# Side-chain chemistry at the interface of a minibinder with a DUF3870 protein

A surface that mixes hydrophobic side chains with polar groups and exposed backbone poses a chemical problem: a binder must cover the greasy parts without stripping water from polar atoms that it cannot pair. The site considered here, on a DUF3870 domain-containing protein from Bacillaceae, was such a surface, formed mainly by strands and their adjoining loops.

Target sequence: MFDQDSIYIVGEAKSPSNNPITEQYKVFFIGFVVDRLSGKIIDAEATSILSITSSFIRHLFVGKNIRETDQIVKAIEEKYYGSSQKAVIVAFRHASQKFNQLHNV

Starting sequence of the 91-residue helical minibinder: SFSEREIERHIRHQADVLLRFLGKEGDEEKRELLIRNLRRLLREGDEQFERVRRELEKEFSPEDVEFLMGPIGFFVSEVREEDERRRRAAQ

The predicted pose of the binder on its target:
Amino acid sequence: MFDQDSIYIVGEAKSPSNNPITEQYKVFFIGFVVDRLSGKIIDAEATSILSITSSFIRHLFVGKNIRETDQIVKAIEEKYYGSSQKAVIVAFRHASQKFNQLHNV
Amino acid sequence: SFSEREIERHIRHQADVLLRFLGKEGDEEKRELLIRNLRRLLREGDEQFERVRRELEKEFSPEDVEFLMGPIGFFVSEVREEDERRRRAAQ
Repeated sequence: MFDQDSIYIVGEAKSPSNNPITEQYKVFFIGFVVDRLSGKIIDAEATSILSITSSFIRHLFVGKNIRETDQIVKAIEEKYYGSSQKAVIVAFRHASQKFNQLHNV
Repeated sequence: SFSEREIERHIRHQADVLLRFLGKEGDEEKRELLIRNLRRLLREGDEQFERVRRELEKEFSPEDVEFLMGPIGFFVSEVREEDERRRRAAQ
């Protein structure tokens, strides 16, 4: 059960396609549960990740701060060599931007 | 290349993830529909995407179907790219 200070933020990455049948359908998401006050990532789950790497994706994010974008991106680049690496980075940056906007309003 | 067992494991995992995103974990009918259609796309090709949309509309709301189609497309692309990578690496 998430405490009352947790928020849920979804980051998105759209992938261009050279195939006109699928062009509109290649979208990757990561959902983040984040402590609203601290920015600590409590949980993370990505769509469209092959099963063996799914728990590794969660491990990359949990316990880190969603505002520390360069540090997390560096960890992704150093530790996650799957073909979806760019999508993970883009979706994470999108979620981090959303979090920052909540605190700048 | 992926074995049939590996592909089926990835399909089942993807279906479970998608249901978690929708808050519909435990709905076995929806789970089986997702599994069947993910398998259809991988075996029969991208021309089946519109058929998959129509099949999903039988059990999912329009909003859920709109969400589902993006990650399904990404998943199929990921499986095919990894399968190709494995074939090249095995040479």

All structures and binding effects described here were predicted by computation, and none was measured. At each step, a script made replacements in the working design, the best binder found up to that point.

## Helix 1 and the target segment from Glu45 to Ser51

The first step was His10Met. The binder's histidine lay against target Leu50 and hydrogen-bonded to the backbone and side chain of target Ser51. The variant was predicted to bind worse. Methionine touched target Ile49 and Leu50 but could not keep those hydrogen bonds, and binder Pro71 and Phe74 lost contact with target Ser48. These losses probably outweighed the new packing.

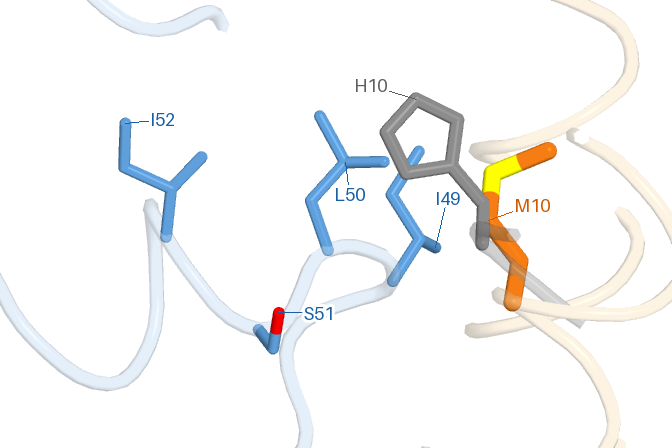
His10Met is shown beside target Ile49, Leu50 and Ser51, with the old side chain in gray, the new one in orange and target residues in blue. These views use one predicted model apiece and draw its polar contacts as dashes; the text follows the consensus of the predictions, so the two can differ.

Phe21Arg replaced a binder ring that rested on target Gly31, Glu45, Ala46 and Thr47. A much weaker binder was expected, and no reliable arrangement of the complex emerged. Despite the nearby glutamate, a flexible, charged side chain was presumably a poor substitute for a flat hydrophobic face over the strands.

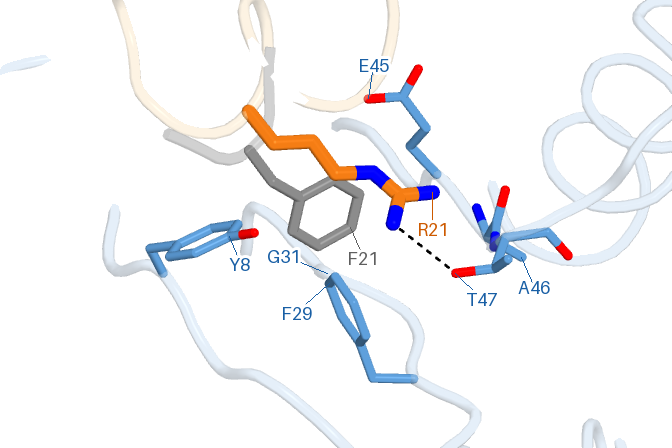
Phe21Arg is shown with target Phe29, Gly31, Glu45 and Thr47.

In Arg20His/Glu82Met, the binder's arginine had formed a salt bridge with target Glu45, while its glutamate, on helix 4, had touched target Leu50. The pair was predicted to destabilize the complex. Histidine offered Glu45 a hydrogen bond, methionine stayed on Leu50, and binder His10 lost its bond to the side chain of target Ser51. The missing charge pair was a plausible cause, although neither replacement was tested alone.

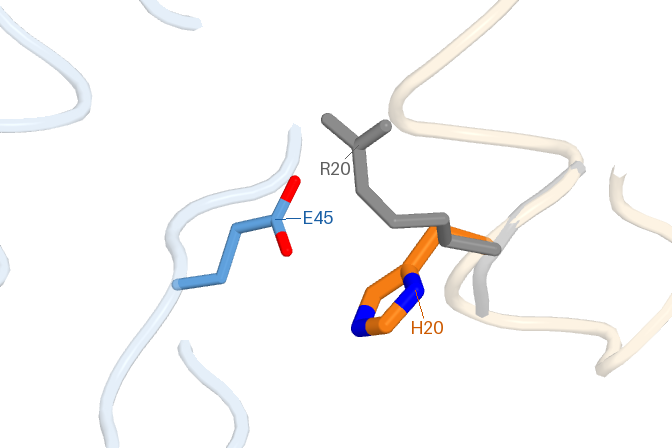
Arg20His is shown opposite target Glu45.

## The surface around target Phe29 and Thr47

Phe67Tyr/Pro71Ile altered two helix 4 residues that met target Phe29. The proline also touched target Thr47 and made a backbone hydrogen bond to target Ser48. This variant was predicted to bind far more weakly and could not be placed with confidence. Both side chains had grown, so crowding was possible, but the cause remained uncertain.

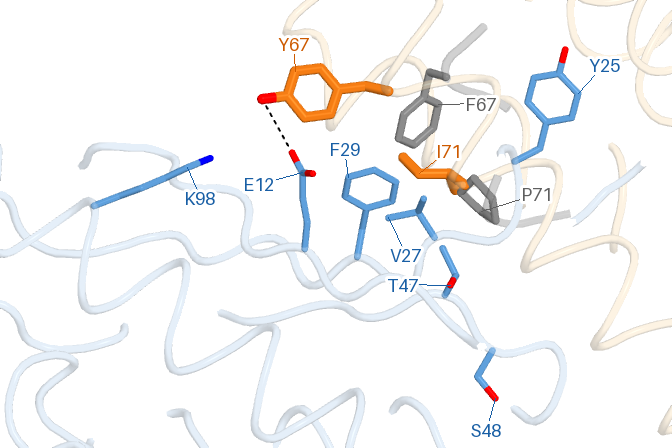
Phe67Tyr/Pro71Ile is shown with target Val27, Phe29, Thr47 and Ser48.

Leu18His changed a helix 1 residue that only grazed target Thr47. The design was predicted to bind much worse, and its position on the target was unresolved. So slight a contact did not explain the result; the leucine may have supported the binder's own fold.

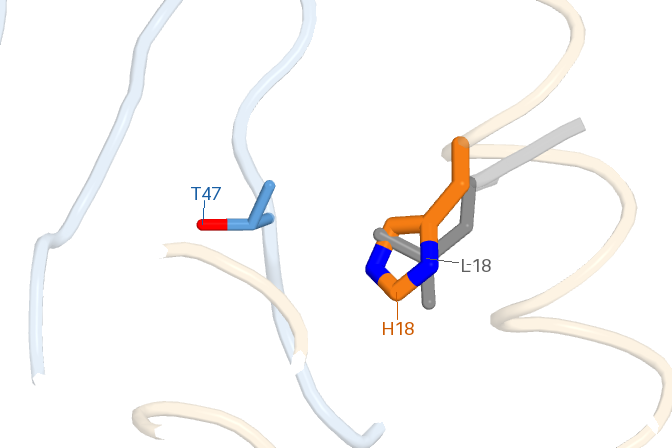
Leu18His is shown near target Thr47.

Next came His13Arg/Pro71Ala. Binder His13 had touched target Ser51 and hydrogen-bonded to Ser54, while binder Pro71 sat against target Phe29 and Thr47. The variant was predicted to bind far more tightly and became the working design. Arginine merely brushed target Ile49, and alanine kept only the Phe29 contact, but binder Phe67, Phe74 and Glu78 gained contacts with target Thr47, Lys26 and Ser48, respectively. A smaller residue may have let helix 4 settle better, though the credit could not be divided.

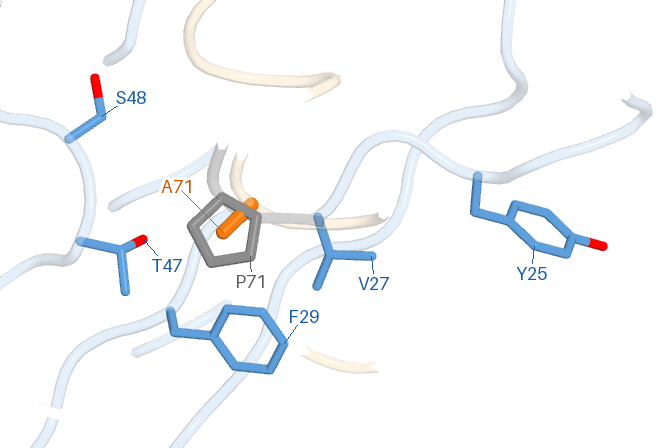
Pro71Ala is shown with target Val27, Phe29, Thr47 and Ser48.

## The loops flanking the strands

Gln14Tyr/Phe74Trp exchanged a binder glutamine bonded to the backbone of target Thr47 and a phenylalanine set among target Lys26, Val27, Phe28, Ser48 and Ala87. Expected to be a stronger binder, this design was carried forward. Tyrosine lay on Thr47, and tryptophan covered Lys26, Val27, Phe28 and Ser84 of the target. Binder Arg13 now hydrogen-bonded to the backbone of target Ser48 and Ile49, while binder His10 loosened from target Leu50. Either larger side chain, or the arginine's new bonds, could have contributed.

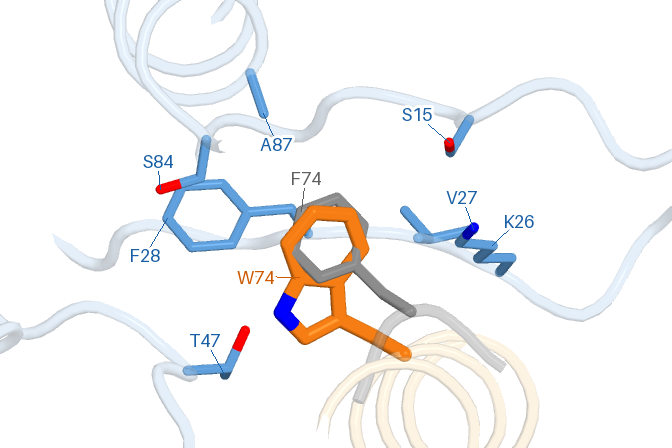
Phe74Trp is shown among target Lys26, Val27, Phe28 and Ser84.

Arg13Asn/Glu81Tyr involved that same arginine and a binder glutamate salt-bridged to target Lys26. Together the replacements were predicted to destabilize the complex. The shorter asparagine made no lasting contact, and tyrosine rested on target Ser83. The added packing probably failed to repay the combined loss of the backbone hydrogen bonds and the salt bridge.

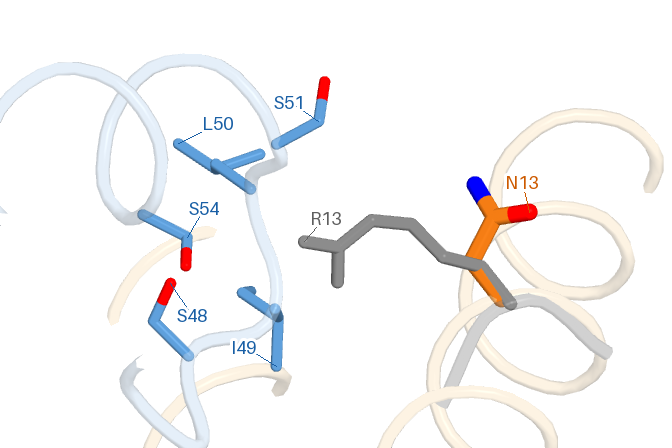
Arg13Asn is shown beside target Ser48, Ile49 and Ser51.

Arg53Thr/Met69Trp changed two binder neighbors of target Tyr25, the arginine hydrogen-bonded to it and the methionine lying against it. The variant was predicted to bind more weakly. Threonine had no stable partner, tryptophan packed and hydrogen-bonded with target Gln24, and binder Glu50 also lost its bond to Tyr25. Contact with Gln24 apparently did not make up for what was lost around the tyrosine.

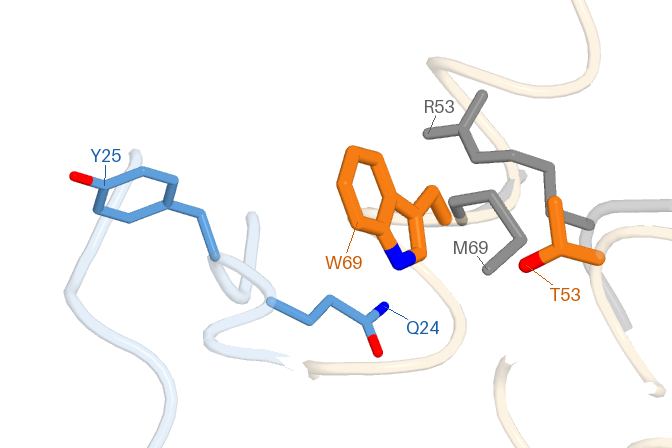
Arg53Thr/Met69Trp is shown with target Gln24 and Tyr25.

## The face of the strands

Tyr14Leu/Phe21Asp replaced the binder ring on target Thr47 and the ring that by then spanned target Val10, Phe29 to Gly31, and Glu45 to Thr47. The result was expected to be a far weaker binder, with no dependable bound structure. Burying aspartate on a largely nonpolar patch beside Glu45 would be costly, although the leucine may have shared the blame.

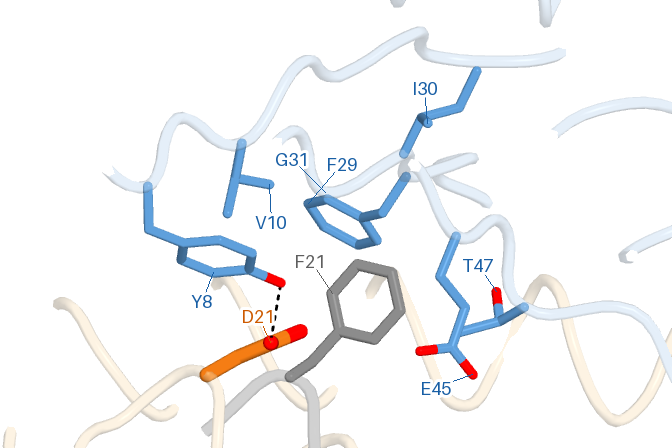
Phe21Asp is shown with target Val10, Phe29, Gly31 and Glu45.

In Phe67Asn/Ala71Phe, both original binder residues touched target Phe29. The design was predicted to bind much worse. Asparagine left the interface, the new ring reached target Glu12, Val27 and Phe29, and binder Arg13 lost part of its hold. A ring at position 71 seemingly could not stand in for one at 67, and may have displaced the helices.

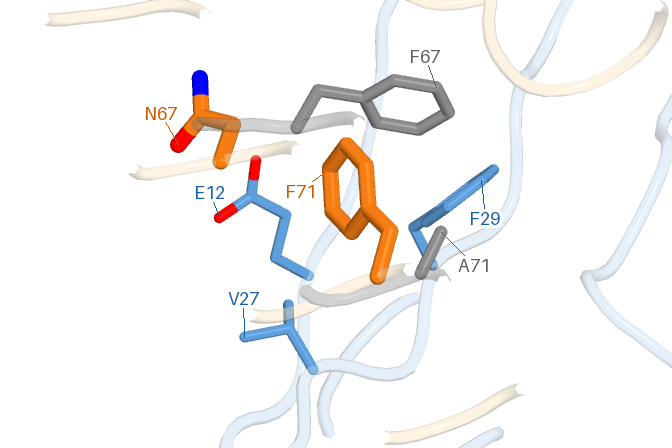
Phe67Asn/Ala71Phe is shown with target Glu12, Val27 and Phe29.

Phe67Met changed only the binder ring that met target Phe29. It was predicted to destabilize the complex greatly. Methionine still touched Phe29, so the contacts alone gave no explanation. The rigid shape of phenylalanine, or its ring-to-ring packing, probably mattered beyond simple hydrophobicity.

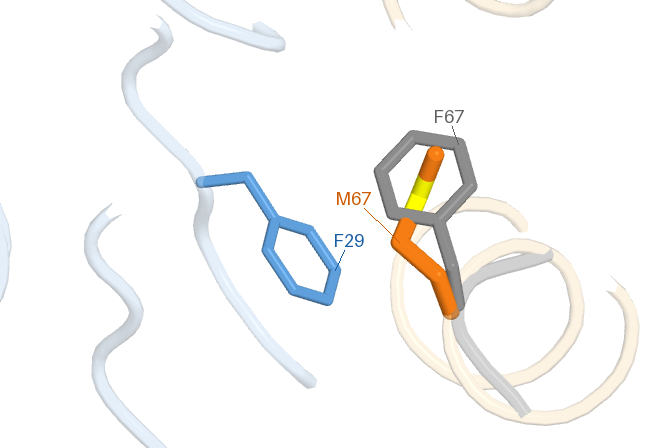
Phe67Met is shown against target Phe29.

## The target loop at Ile49 and Leu50

His10Met was then made in a working design whose histidine only skimmed target Ile49 and Leu50. The variant was predicted to bind better and was retained. Methionine packed against both residues, and binder Trp74 gained a hydrogen bond to the backbone of target Thr47, although binder Arg13 lost its bond to Ile49. Unlike in the first step, the histidine had no bonds with target Ser51 to surrender, which probably explained the reversal.

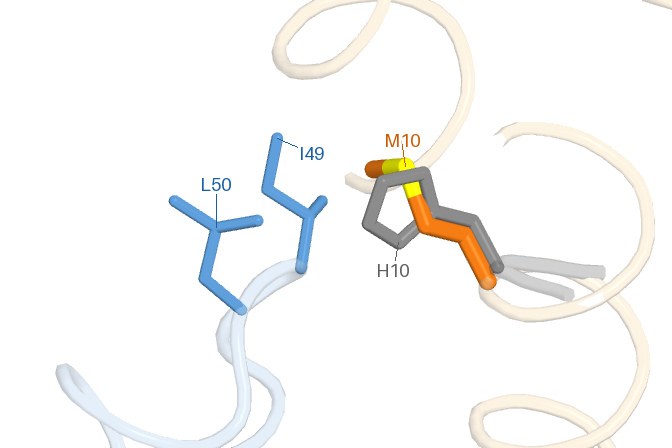
His10Met is shown beside target Ile49 and Leu50.

Met10Gln/Arg85Phe replaced that methionine together with a binder arginine in marginal contact with target Ser83. A weaker binder was expected. Glutamine scarcely reached target Ile49 and Leu50, phenylalanine found no steady partner, and binder Trp74 lost its new hydrogen bond. The outcome was consistent with a preference for hydrophobic contact at this loop, although position 10 was not isolated.

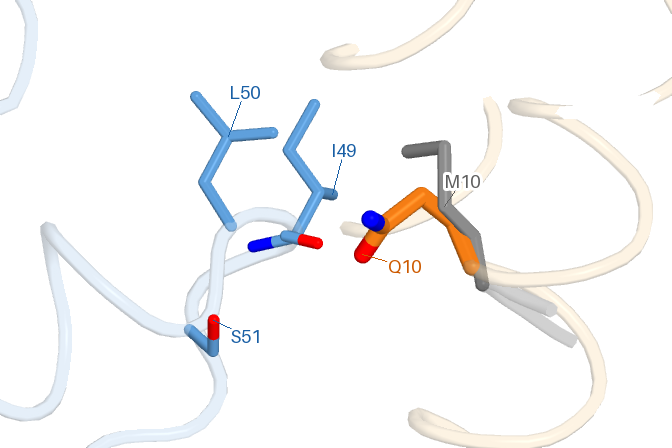
Met10Gln is shown with target Ile49, Leu50 and Ser51.

## Close packing over target Phe29 and Gly31

Phe21Tyr added a hydroxyl to the binder ring covering target Val10, Phe29, Ile30, Gly31, Glu45 and Thr47. This design was predicted to bind more weakly. Tyrosine kept that packing and even hydrogen-bonded to the backbone of Phe29, Gly31 and Glu45, so the contacts did not account for the loss. Removing water from the hydroxyl may have cost more than those bonds returned.

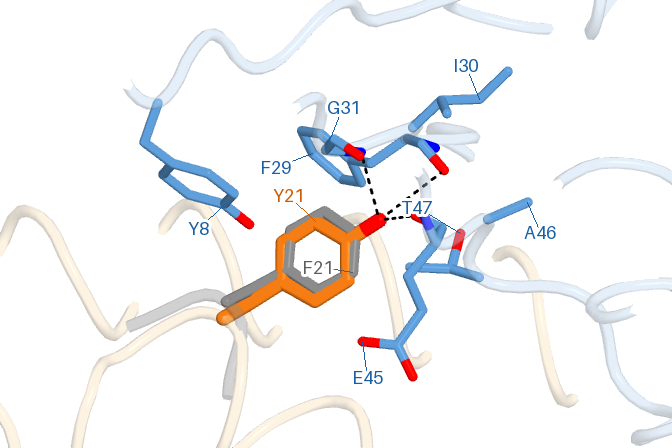
Phe21Tyr is shown with target Phe29, Ile30, Gly31 and Glu45.

Ala71Met lengthened the small binder side chain facing target Phe29. The variant was predicted to bind far worse. Methionine reached target Thr47 as well, but binder Phe21 lost contact with target Glu45, and binder Asp46 with target Thr22. This single replacement supported the inference that bulk at position 71 wedged the surfaces apart, in keeping with the earlier isoleucine and phenylalanine variants.

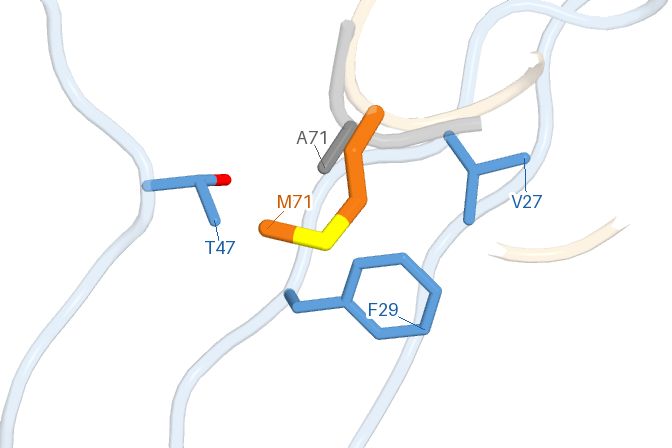
Ala71Met is shown with target Val27, Phe29 and Thr47.

## Helix 3 and the target loop from Asn19 to Lys26

Asp46Thr replaced a binder aspartate that hydrogen-bonded to target Asn19 and touched target Thr22. Predicted binding was about the same, and the working design kept aspartate. Threonine made only glancing contact with either residue, suggesting that these interactions offered little advantage over contact with water.

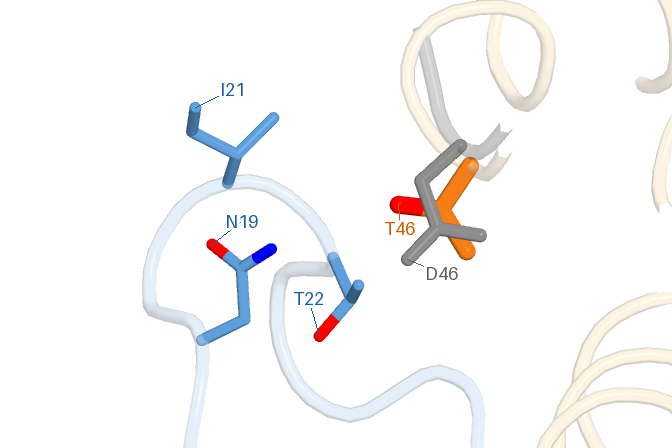
Asp46Thr is shown near target Asn19, Ile21 and Thr22.

With Arg53Val, the binder residue exchanged was a hydrogen-bond partner of target Tyr25. The variant was expected to bind about equally well and was not adopted. Valine made no persistent contact, so the bond appeared dispensable. In hindsight, this pointed toward Met69Trp as the likelier liability in Arg53Thr/Met69Trp, without proving it.

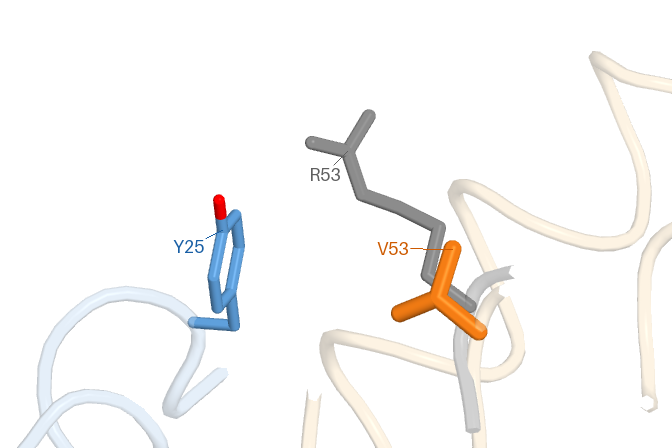
Arg53Val is shown beside target Tyr25.

Phe49Ile/Gly73Lys altered a binder ring lying on target Thr22 and Tyr25 and a helix 4 glycine bonded backbone to backbone with Tyr25. Predicted binding was essentially unchanged, and the working design stood. Isoleucine kept only Thr22, and binder Trp74 lost its bond to target Thr47. Lysine formed a salt bridge with target Glu23, bonded to the Tyr25 backbone and touched target Lys26. Gains and losses may have cancelled, or each may have been small.

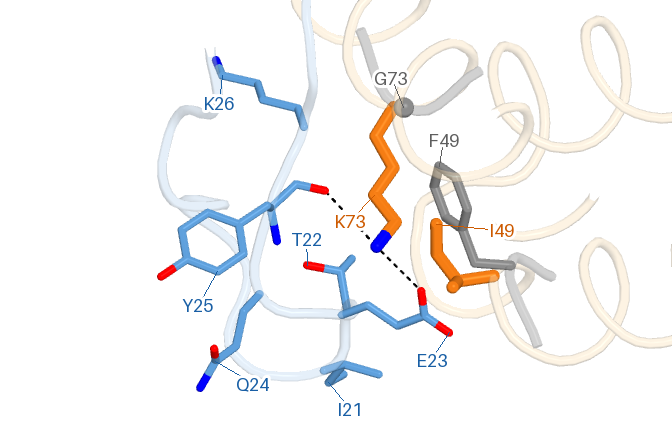
Phe49Ile/Gly73Lys is shown with target Thr22, Glu23, Tyr25 and Lys26.

## The interface as a whole

The best design carried His10Met/His13Arg/Gln14Tyr/Pro71Ala/Phe74Trp and was predicted to bind far more tightly than the starting design, with a confidently modelled interface.

Final sequence: SFSEREIERMIRRYADVLLRFLGKEGDEEKRELLIRNLRRLLREGDEQFERVRRELEKEFSPEDVEFLMGAIGWFVSEVREEDERRRRAAQ

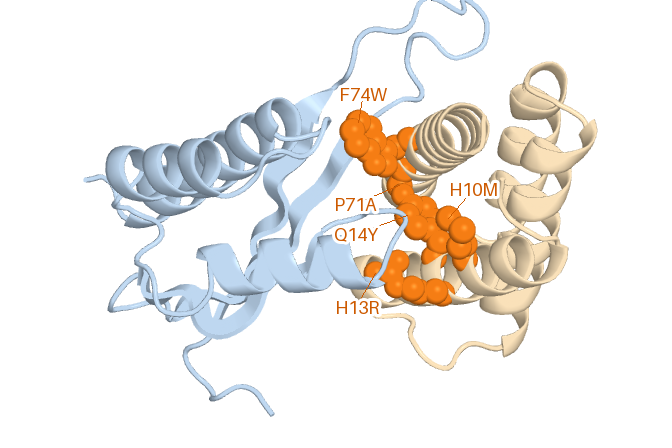
The final complex is shown with the target in pale blue, the binder in pale orange and the side chains that differ from the start as orange spheres.

The predictions favored an interface carried by binder helices 1 and 4. The clearest preferences were phenylalanine at position 21 over the target strands, phenylalanine at 67 against target Phe29, and a small alanine beside it at 71. Methionine at 10 suited target Ile49 and Leu50, but only once the histidine's hydrogen bonds were already gone. Binder Tyr14 and Trp74 were favored together, and paired replacements likewise suggested keeping binder Arg13 for the target loop backbone, Arg20 for target Glu45 and Glu81 for target Lys26. Positions 46, 49 and 53 on helix 3 appeared more tolerant.

The predictions disfavored a charge or even a hydroxyl at binder position 21, loss of the ring at 67, bulk at 71 and histidine in place of Leu18. Overall, they favored closely fitted hydrophobic side chains at the center of the site, flanked by polar partners, over side chains that simply added contacts.